# Side-chain requirements of an antibody Fv directed at arsenate reductase

The target was arsenate reductase from Cysteiniphilum, a member of an enzyme family that reduces arsenate to arsenite. The site comprised the end of a helix, the following loop and strand, and the neighbouring C-terminus.

Target sequence: MYRLYHNPRCSKSRAAFEFLTQNNYDVEVIEYLNTPLSQADILRISEKLTVAKHMLIRSGDDDFKALNINDVEKLSDSEIAEILVKTPKLMQRPILETTAKAAIARPLEDMIAILE

Starting Fv: VH: QVQLVQSGAEVVKPGASVKVSCKASGYTFTDYRIHWVRQAPGQGLEWIGSINTVLGKTNYAQKFQGRATLTVDTSISTAYMELSRLRSDDTAVYYCTRFASPESKEKSVWGKGTTVTVSS VL: DIVMTQTPLSLSVTPGQPASISCKSSQSLVNSLGNNVLSWYLQKPGQSPQSLIYKASNRDSGVPDRFSGSGSGTDFTLKISRVEAEDVGVYYCGQTLKRSVTFGSGTKVEIK

All structures and binding effects described here were model predictions, and experiments might show otherwise. Binder residues carry the prefix H: (heavy chain) or L: (light chain), and target residues carry none. Numbering is sequential along each chain and follows no antibody scheme.

Each design was made from the working design, the best obtained up to that point, and compared with it. In the starting complex, CDR-H1 lay against Q22 to Y25, CDR-H2 against F19 and the C-terminal segment, and CDR-H3 against the helix, while the light chain covered D26 and its surroundings.

## The central loop and its flanks

There was reason to expect that H:R33K + L:S32A + L:R99K made binding much weaker. H:R33 had hydrogen-bonded to Y25 and the backbone of N23, the L:S32 hydroxyl had bonded to D26, and L:R99 had rested against Y25 and E116. The variant could not be placed reliably on the target. Alanine lacks a hydroxyl and lysine lacks the broad guanidinium group of arginine, so these seemingly mild mutations may have removed polar contacts along the loop.

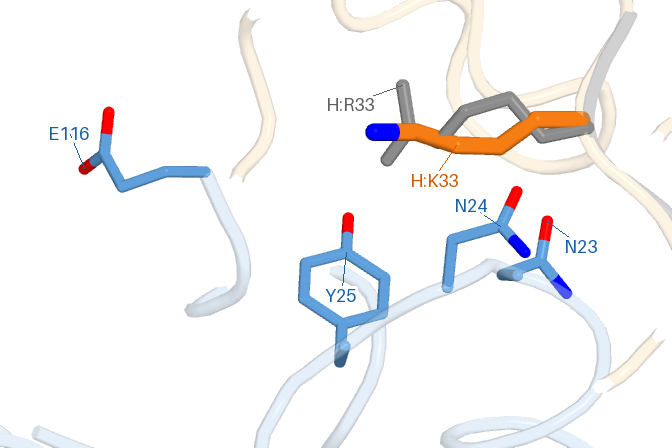
H:R33K, overlaid on the earlier pose near N23, N24 and Y25, with the old side chain in gray, the new one in orange and target residues in blue. Each close-up shows one of several predicted models, with close polar atoms joined by dashes; a bond that most other predictions lack is treated as absent in the text.

The predicted affinity of the H:T30Q + H:A100I + L:L97G variant decreased sharply. H:T30 and H:A100 had only grazed F19 and N24, respectively, whereas L:L97 had packed against D26. No dependable complex was obtained. Glycine would remove that packing and loosen CDR-L3, and the larger heavy-chain residues might crowd the interface, but these effects could not be separated.

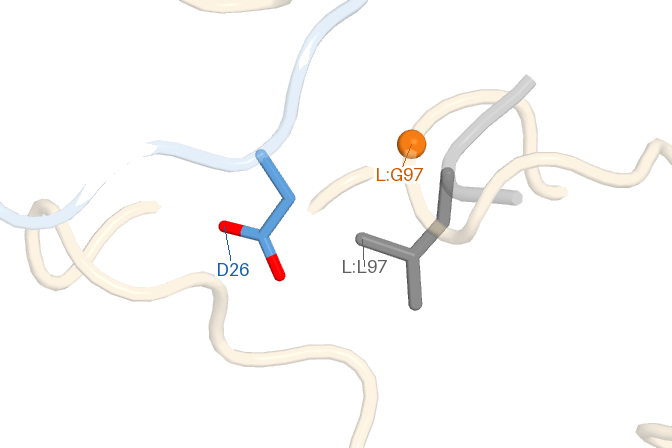
L:L97G beside target residue D26.

In the model, H:L55I + H:K57S + H:F99P appeared to impair binding severely. H:L55 had lain against I112, H:K57 had bonded to the backbones of A113 and L115, and H:F99 had lightly touched N24. The new binding mode was uncertain. Serine was probably too short to reach where lysine had, and proline may have distorted the base of CDR-H3.

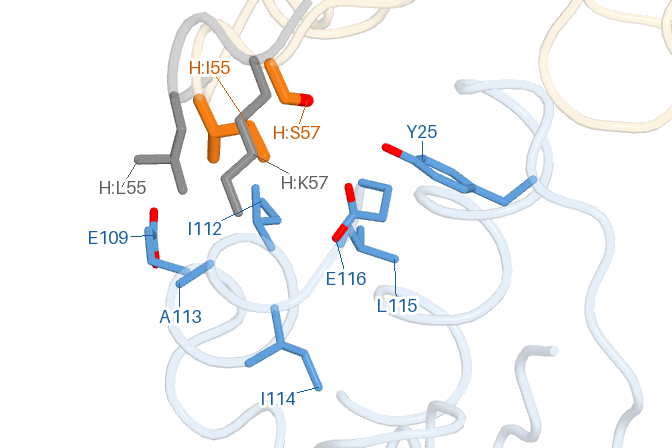
H:K57S and H:L55I, overlaid on the earlier pose near I112, A113 and L115.

## The helix end and the adjacent strand

Much weaker binding was also expected from H:F99I + H:E103Y + L:L97S. The mutations replaced the marginal neighbour of N24, the glutamate lying across F17 and T21, and the leucine beside D26. A bulky ring at the helix or reduced packing at D26 could have been responsible, although no trustworthy structure emerged to test either idea.

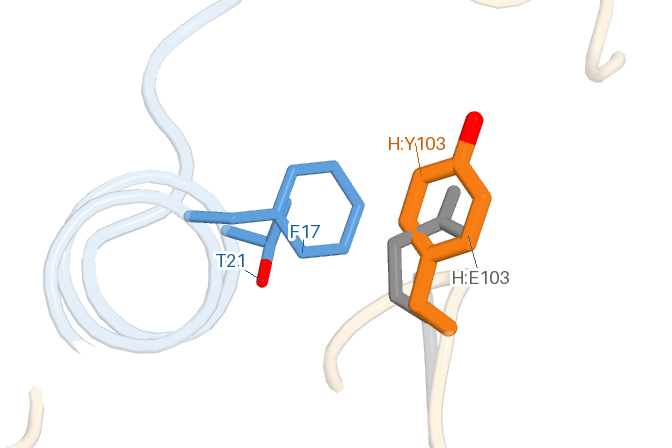
H:E103Y beside target residues F17 and T21.

The computed affinity of the H:Y32F + H:A100V variant increased, and it became the working design. H:F32 still packed against Q22 but lacked the hydrogen bond that tyrosine had made, while H:V100, like alanine, scarcely reached N24. Nearby, H:S101 exchanged its packing against Q22 for a hydrogen bond to the backbone of T21. A small resettling of CDR-H3 may explain the gain, which could not be assigned to either mutation alone.

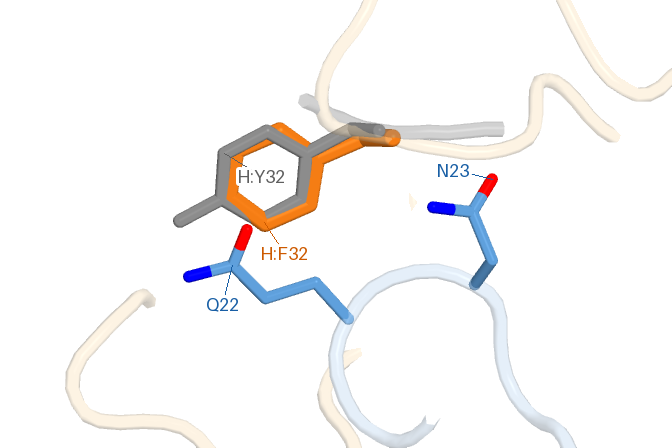
H:Y32F beside target residues Q22 and N23.

H:S101R + L:N31T + L:L33R appeared to impair predicted binding greatly. H:S101 had supplied the new bond to T21, L:N31 had sat at the margin of D26, and L:L33 had covered F17 and V29. The variant had no well-defined placement. Long, charged arginines were plausibly hard to accommodate so close to the helix backbone and over a hydrophobic patch.

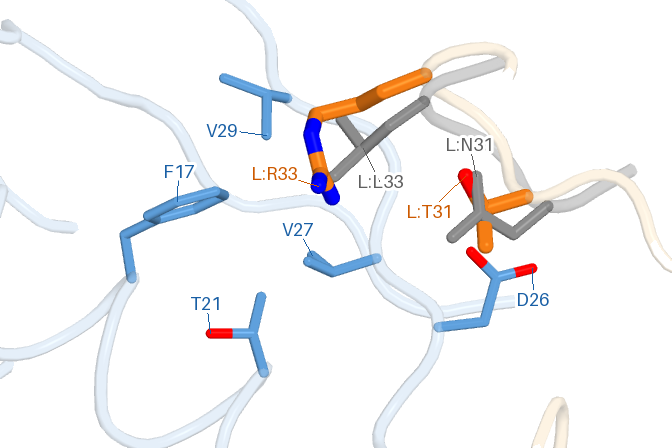
L:L33R and L:N31T near target residues F17, D26 and V29.

There was reason to expect far weaker binding from H:V100H + H:S104D. Histidine remained as peripheral to N24 as valine had been, while H:D104 packed against and hydrogen-bonded to Q22, which serine had only brushed. The contacts therefore did not explain the loss. One possibility was the cost of partly burying a carboxylate near a helix that already carried the acidic E18.

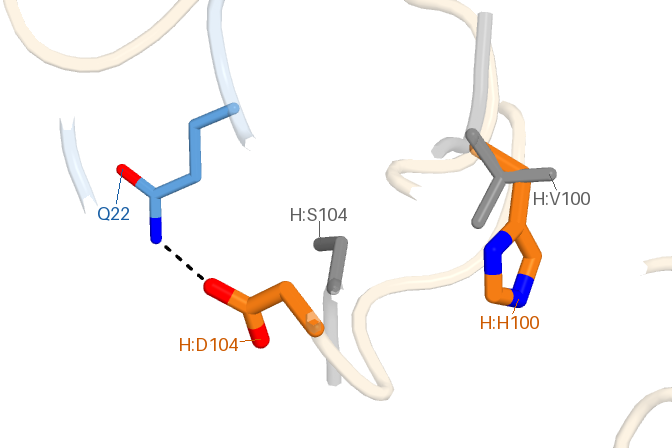
H:S104D and H:V100H around target residue Q22.

The modelled affinity of the H:D31T + H:F32L variant fell steeply. The backbone of H:D31 had bonded to N23 and the H:F32 ring had leaned on Q22, but their replacements could not be located with confidence. Leucine may have been a poor substitute for a flat aromatic face, or the β-branched threonine may have shifted the backbone.

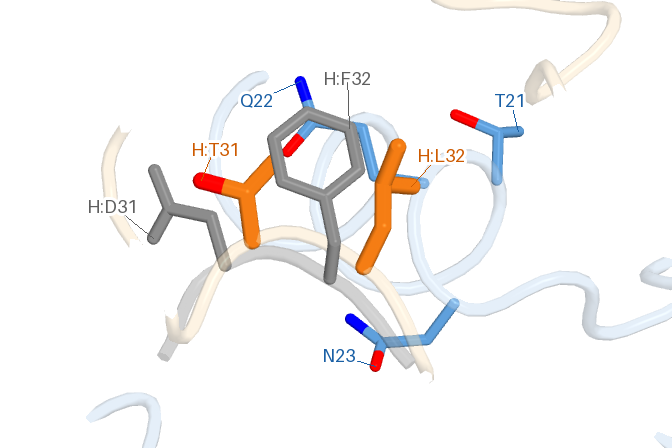
H:D31T and H:F32L, overlaid on the earlier pose near T21, Q22 and N23.

H:F99I + H:E103D + L:L33N appeared to improve binding in the model, and all three mutations were carried forward. H:I99 made a backbone hydrogen bond to N24 that phenylalanine had not, and the shorter H:D103 kept contact with T21 while leaving F17. L:N33 also left F17, but stayed against V29 and bonded to the backbones of V27 and V29, as an amide is well suited to do along an exposed strand.

The surrounding contacts shifted as well. H:V100 settled against Q22, H:S104 bonded to E18, and H:S101 now reached the T21 backbone through its own main chain, while H:V54 lost I112 and H:K57 lost its bond to A113. Better backbone pairing may have outweighed these losses. H:F99I had also been part of a much poorer design, which showed how little a combined result says about any one mutation.

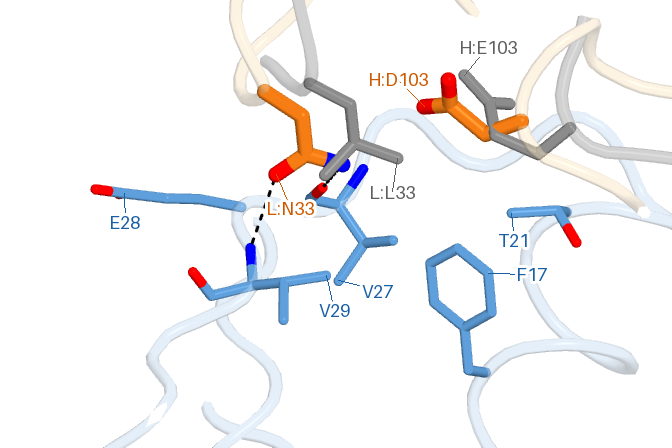
L:L33N and H:E103D near target residues F17, T21, V27 and V29.

## CDR-H2 and the edges of the site

There was reason to expect that H:N52L made binding stronger, and it was added to the working design. Asparagine had hydrogen-bonded to Y25, whereas leucine packed against N23. H:V54 regained its contact with I112, although L:R99 lost a hydrogen bond to Y2. As the sole mutation, H:N52L could be credited with the gain, probably because nonpolar packing was worth more here than a polar group that had to shed water to form its bond.

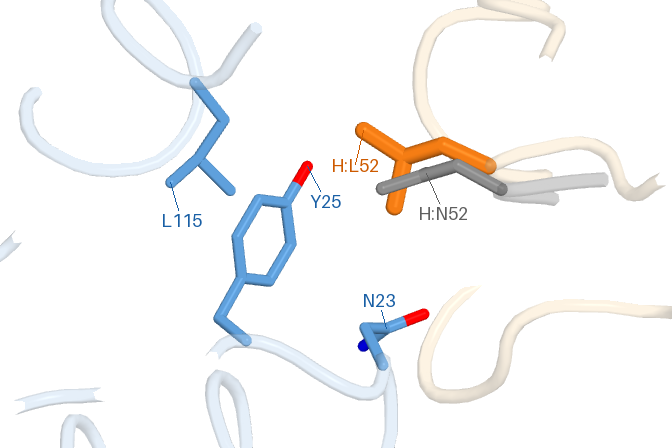
H:N52L among target residues N23, Y25 and L115.

The predicted affinity of the H:V54L + H:V100P + H:D103N variant decreased markedly. H:L54 added F19 to its contact with I112, and H:N103 added F17 to its contact with T21. However, H:P100 only skimmed Q22, against which valine had packed, and H:S104 and H:K105 lost their hold on E18. Proline may have reshaped CDR-H3 at a cost that the extra packing could not repay, although its effect was not isolated.

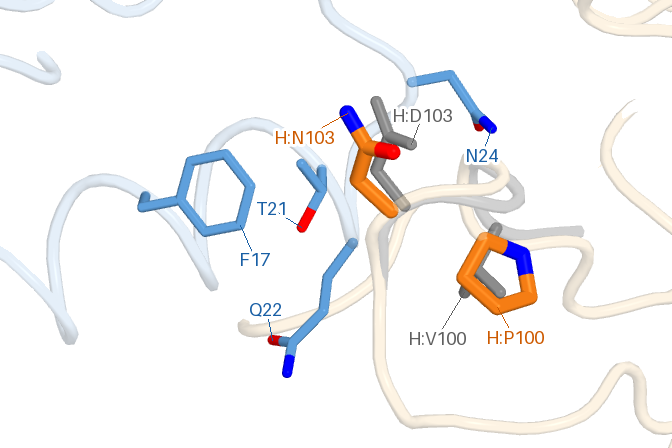
H:D103N and H:V100P near target residues F17, T21, Q22 and N24.

H:D31N + L:S32Y + L:L97Y appeared to impair modelled binding. H:N31 preserved the backbone bond to N23, and L:Y97 packed against and bonded to D26, which leucine by then hardly touched. L:Y32 spread over D26 to E28 and kept its backbone bond to D26, but the bond from the serine hydroxyl disappeared. So did those from L:N33 to V27 and from L:R99 to E116, suggesting that the large rings had displaced the light-chain loops.

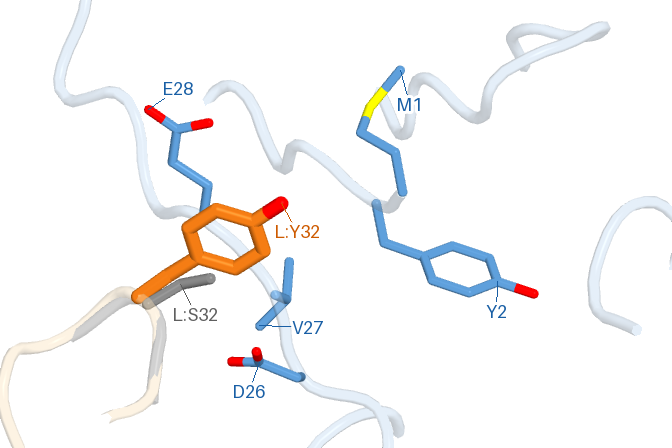
L:S32Y beside target residues D26, V27 and E28.

H:D31N + H:V54I + H:S104N was expected to make binding neither stronger nor weaker, and it was not adopted. H:N31 again kept the bond to N23, and H:I54 reached F19 as well as I112. H:N104 retained the bond to E18 and added one to T21, and H:R33 gained contact with N24. These gains may have been offset by the withdrawal of H:D103 from T21 and of H:K105 from E18. The tolerance of H:D31N here pointed to the tyrosines as the likelier cause of the preceding loss.

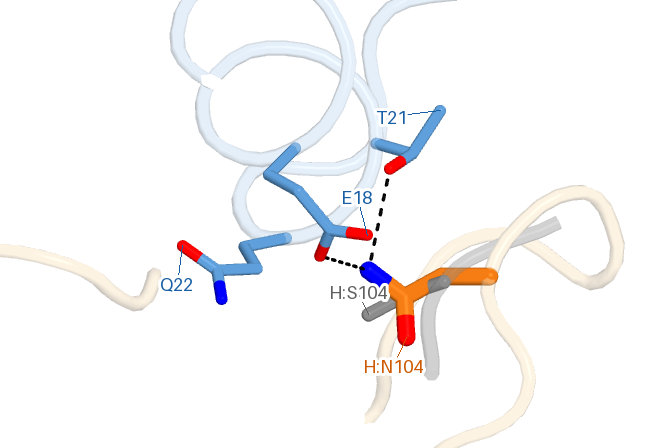
H:S104N beside target residues E18, T21 and Q22.

## Backbone contacts of CDR-H1 and CDR-H3

The computed affinity of the H:I99L variant was maintained, and the working design kept isoleucine. Both residues made the same backbone hydrogen bond to N24. Because that contact involved the main chain, the branching of the aliphatic side chain seemed to matter little.

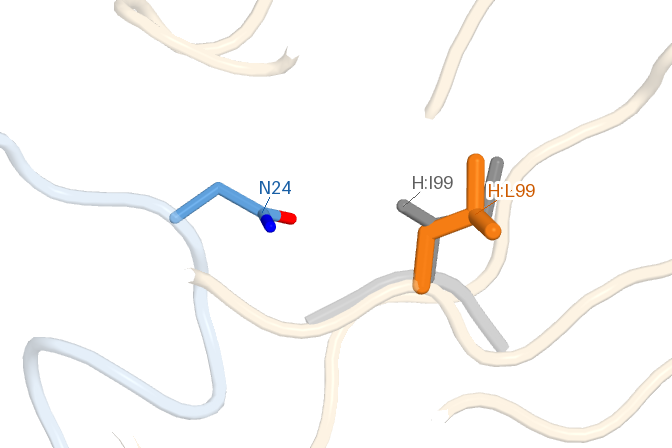
H:I99L beside target residue N24.

H:D31N + H:F32Y appeared to have essentially no effect on predicted binding and was not retained. The backbone bond to N23 persisted, and the restored hydroxyl bonded to Q22. H:R33 gained contact with N24, and H:E106 bonded to Q22 but approached the like charge of E18. Meanwhile, H:D103 and H:S104 came away from T21, and H:S104 lost its bond to E18. Either aromatic residue thus seemed acceptable at H:32, which cautioned against attributing the earlier improvement to removal of the hydroxyl.

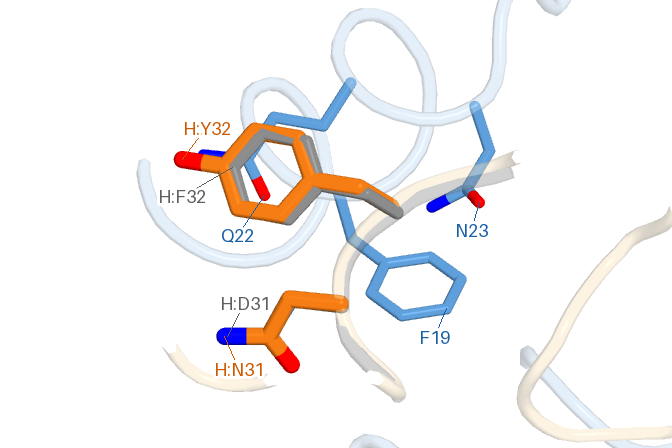
H:D31N and H:F32Y near target residues F19, Q22 and N23.

There was reason to expect that H:R33P made binding far weaker. Arginine had bonded to N23 through both backbone and side chain, and also to Y25, whereas proline merely rested against N23. The bonds from H:K57 to L115 and from H:S104 and H:K105 to E18 were lost too. Proline has neither a backbone amide hydrogen nor a side-chain donor, and the spread of the losses suggested that H:R33 helped to position the other heavy-chain loops.

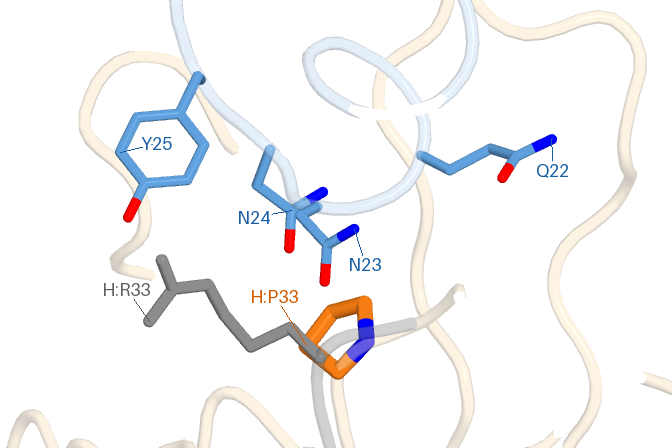
H:R33P beside target residues Q22, N23, N24 and Y25.

The predicted affinity of the H:K105I variant was maintained, leaving the working design unchanged. Like lysine, isoleucine packed against E18 and hydrogen-bonded to it through the backbone. The positive charge therefore seemed to contribute little, despite its acidic neighbour.

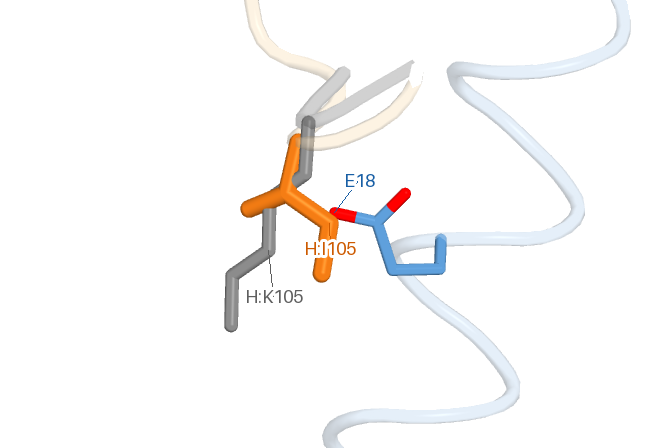
H:K105I beside target residue E18.

## The complete interface

The best design combined H:Y32F + H:N52L + H:F99I + H:A100V + H:E103D + L:L33N. It was predicted to bind far better than the starting Fv, and its interface was modelled with confidence.

Final Fv: VH: QVQLVQSGAEVVKPGASVKVSCKASGYTFTDFRIHWVRQAPGQGLEWIGSILTVLGKTNYAQKFQGRATLTVDTSISTAYMELSRLRSDDTAVYYCTRIVSPDSKEKSVWGKGTTVTVSS VL: DIVMTQTPLSLSVTPGQPASISCKSSQSLVNSNGNNVLSWYLQKPGQSPQSLIYKASNRDSGVPDRFSGSGSGTDFTLKISRVEAEDVGVYYCGQTLKRSVTFGSGTKVEIK

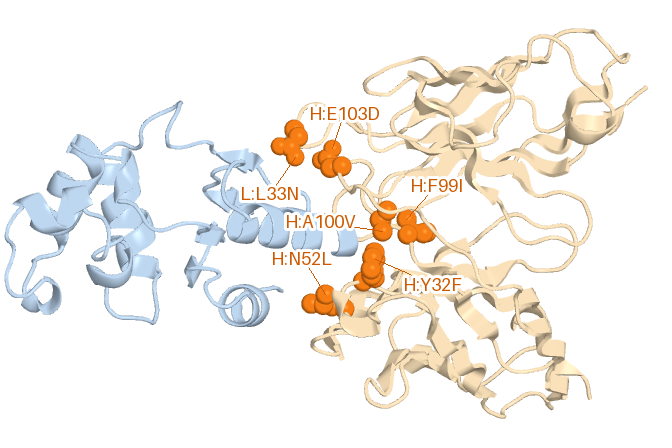
The whole final complex, with the target in pale blue, the binder in pale orange and the side chains that differ from the start as orange spheres.

The predictions favoured a binder that followed the target from E18 to V27 with hydrogen bonds, many involving the main chain. At the centre, this meant arginine at H:33 for N23 and Y25, an aromatic ring at H:32 for Q22, and isoleucine or leucine at H:99 beside N24, which the unvaried H:H35 also engaged. Leucine at H:52 was the only individually demonstrated gain. Beside it, aliphatic residues at H:54 and H:55 covered I112, and H:K57 reached the backbone of L115.

Along the helix, the favoured CDR-H3 had valine at H:100 and small polar residues at H:101, H:103 and H:104, while H:105 accepted either lysine or isoleucine. The light chain fared best with compact hydrogen-bonding residues, serine at L:32 for D26 and asparagine at L:33 for the V27 backbone, alongside the original L:R99 against Y25 and E116.

The clearest change to avoid was proline at H:33. On the weaker evidence of combined mutations, the predictions also disfavoured proline at H:99 or H:100, arginine at H:101 or L:33, histidine at H:100 together with aspartate at H:104, and tyrosines around D26. Added packing did not improve predicted binding when it came at the expense of the hydrogen bonds to E18 or the V27 backbone.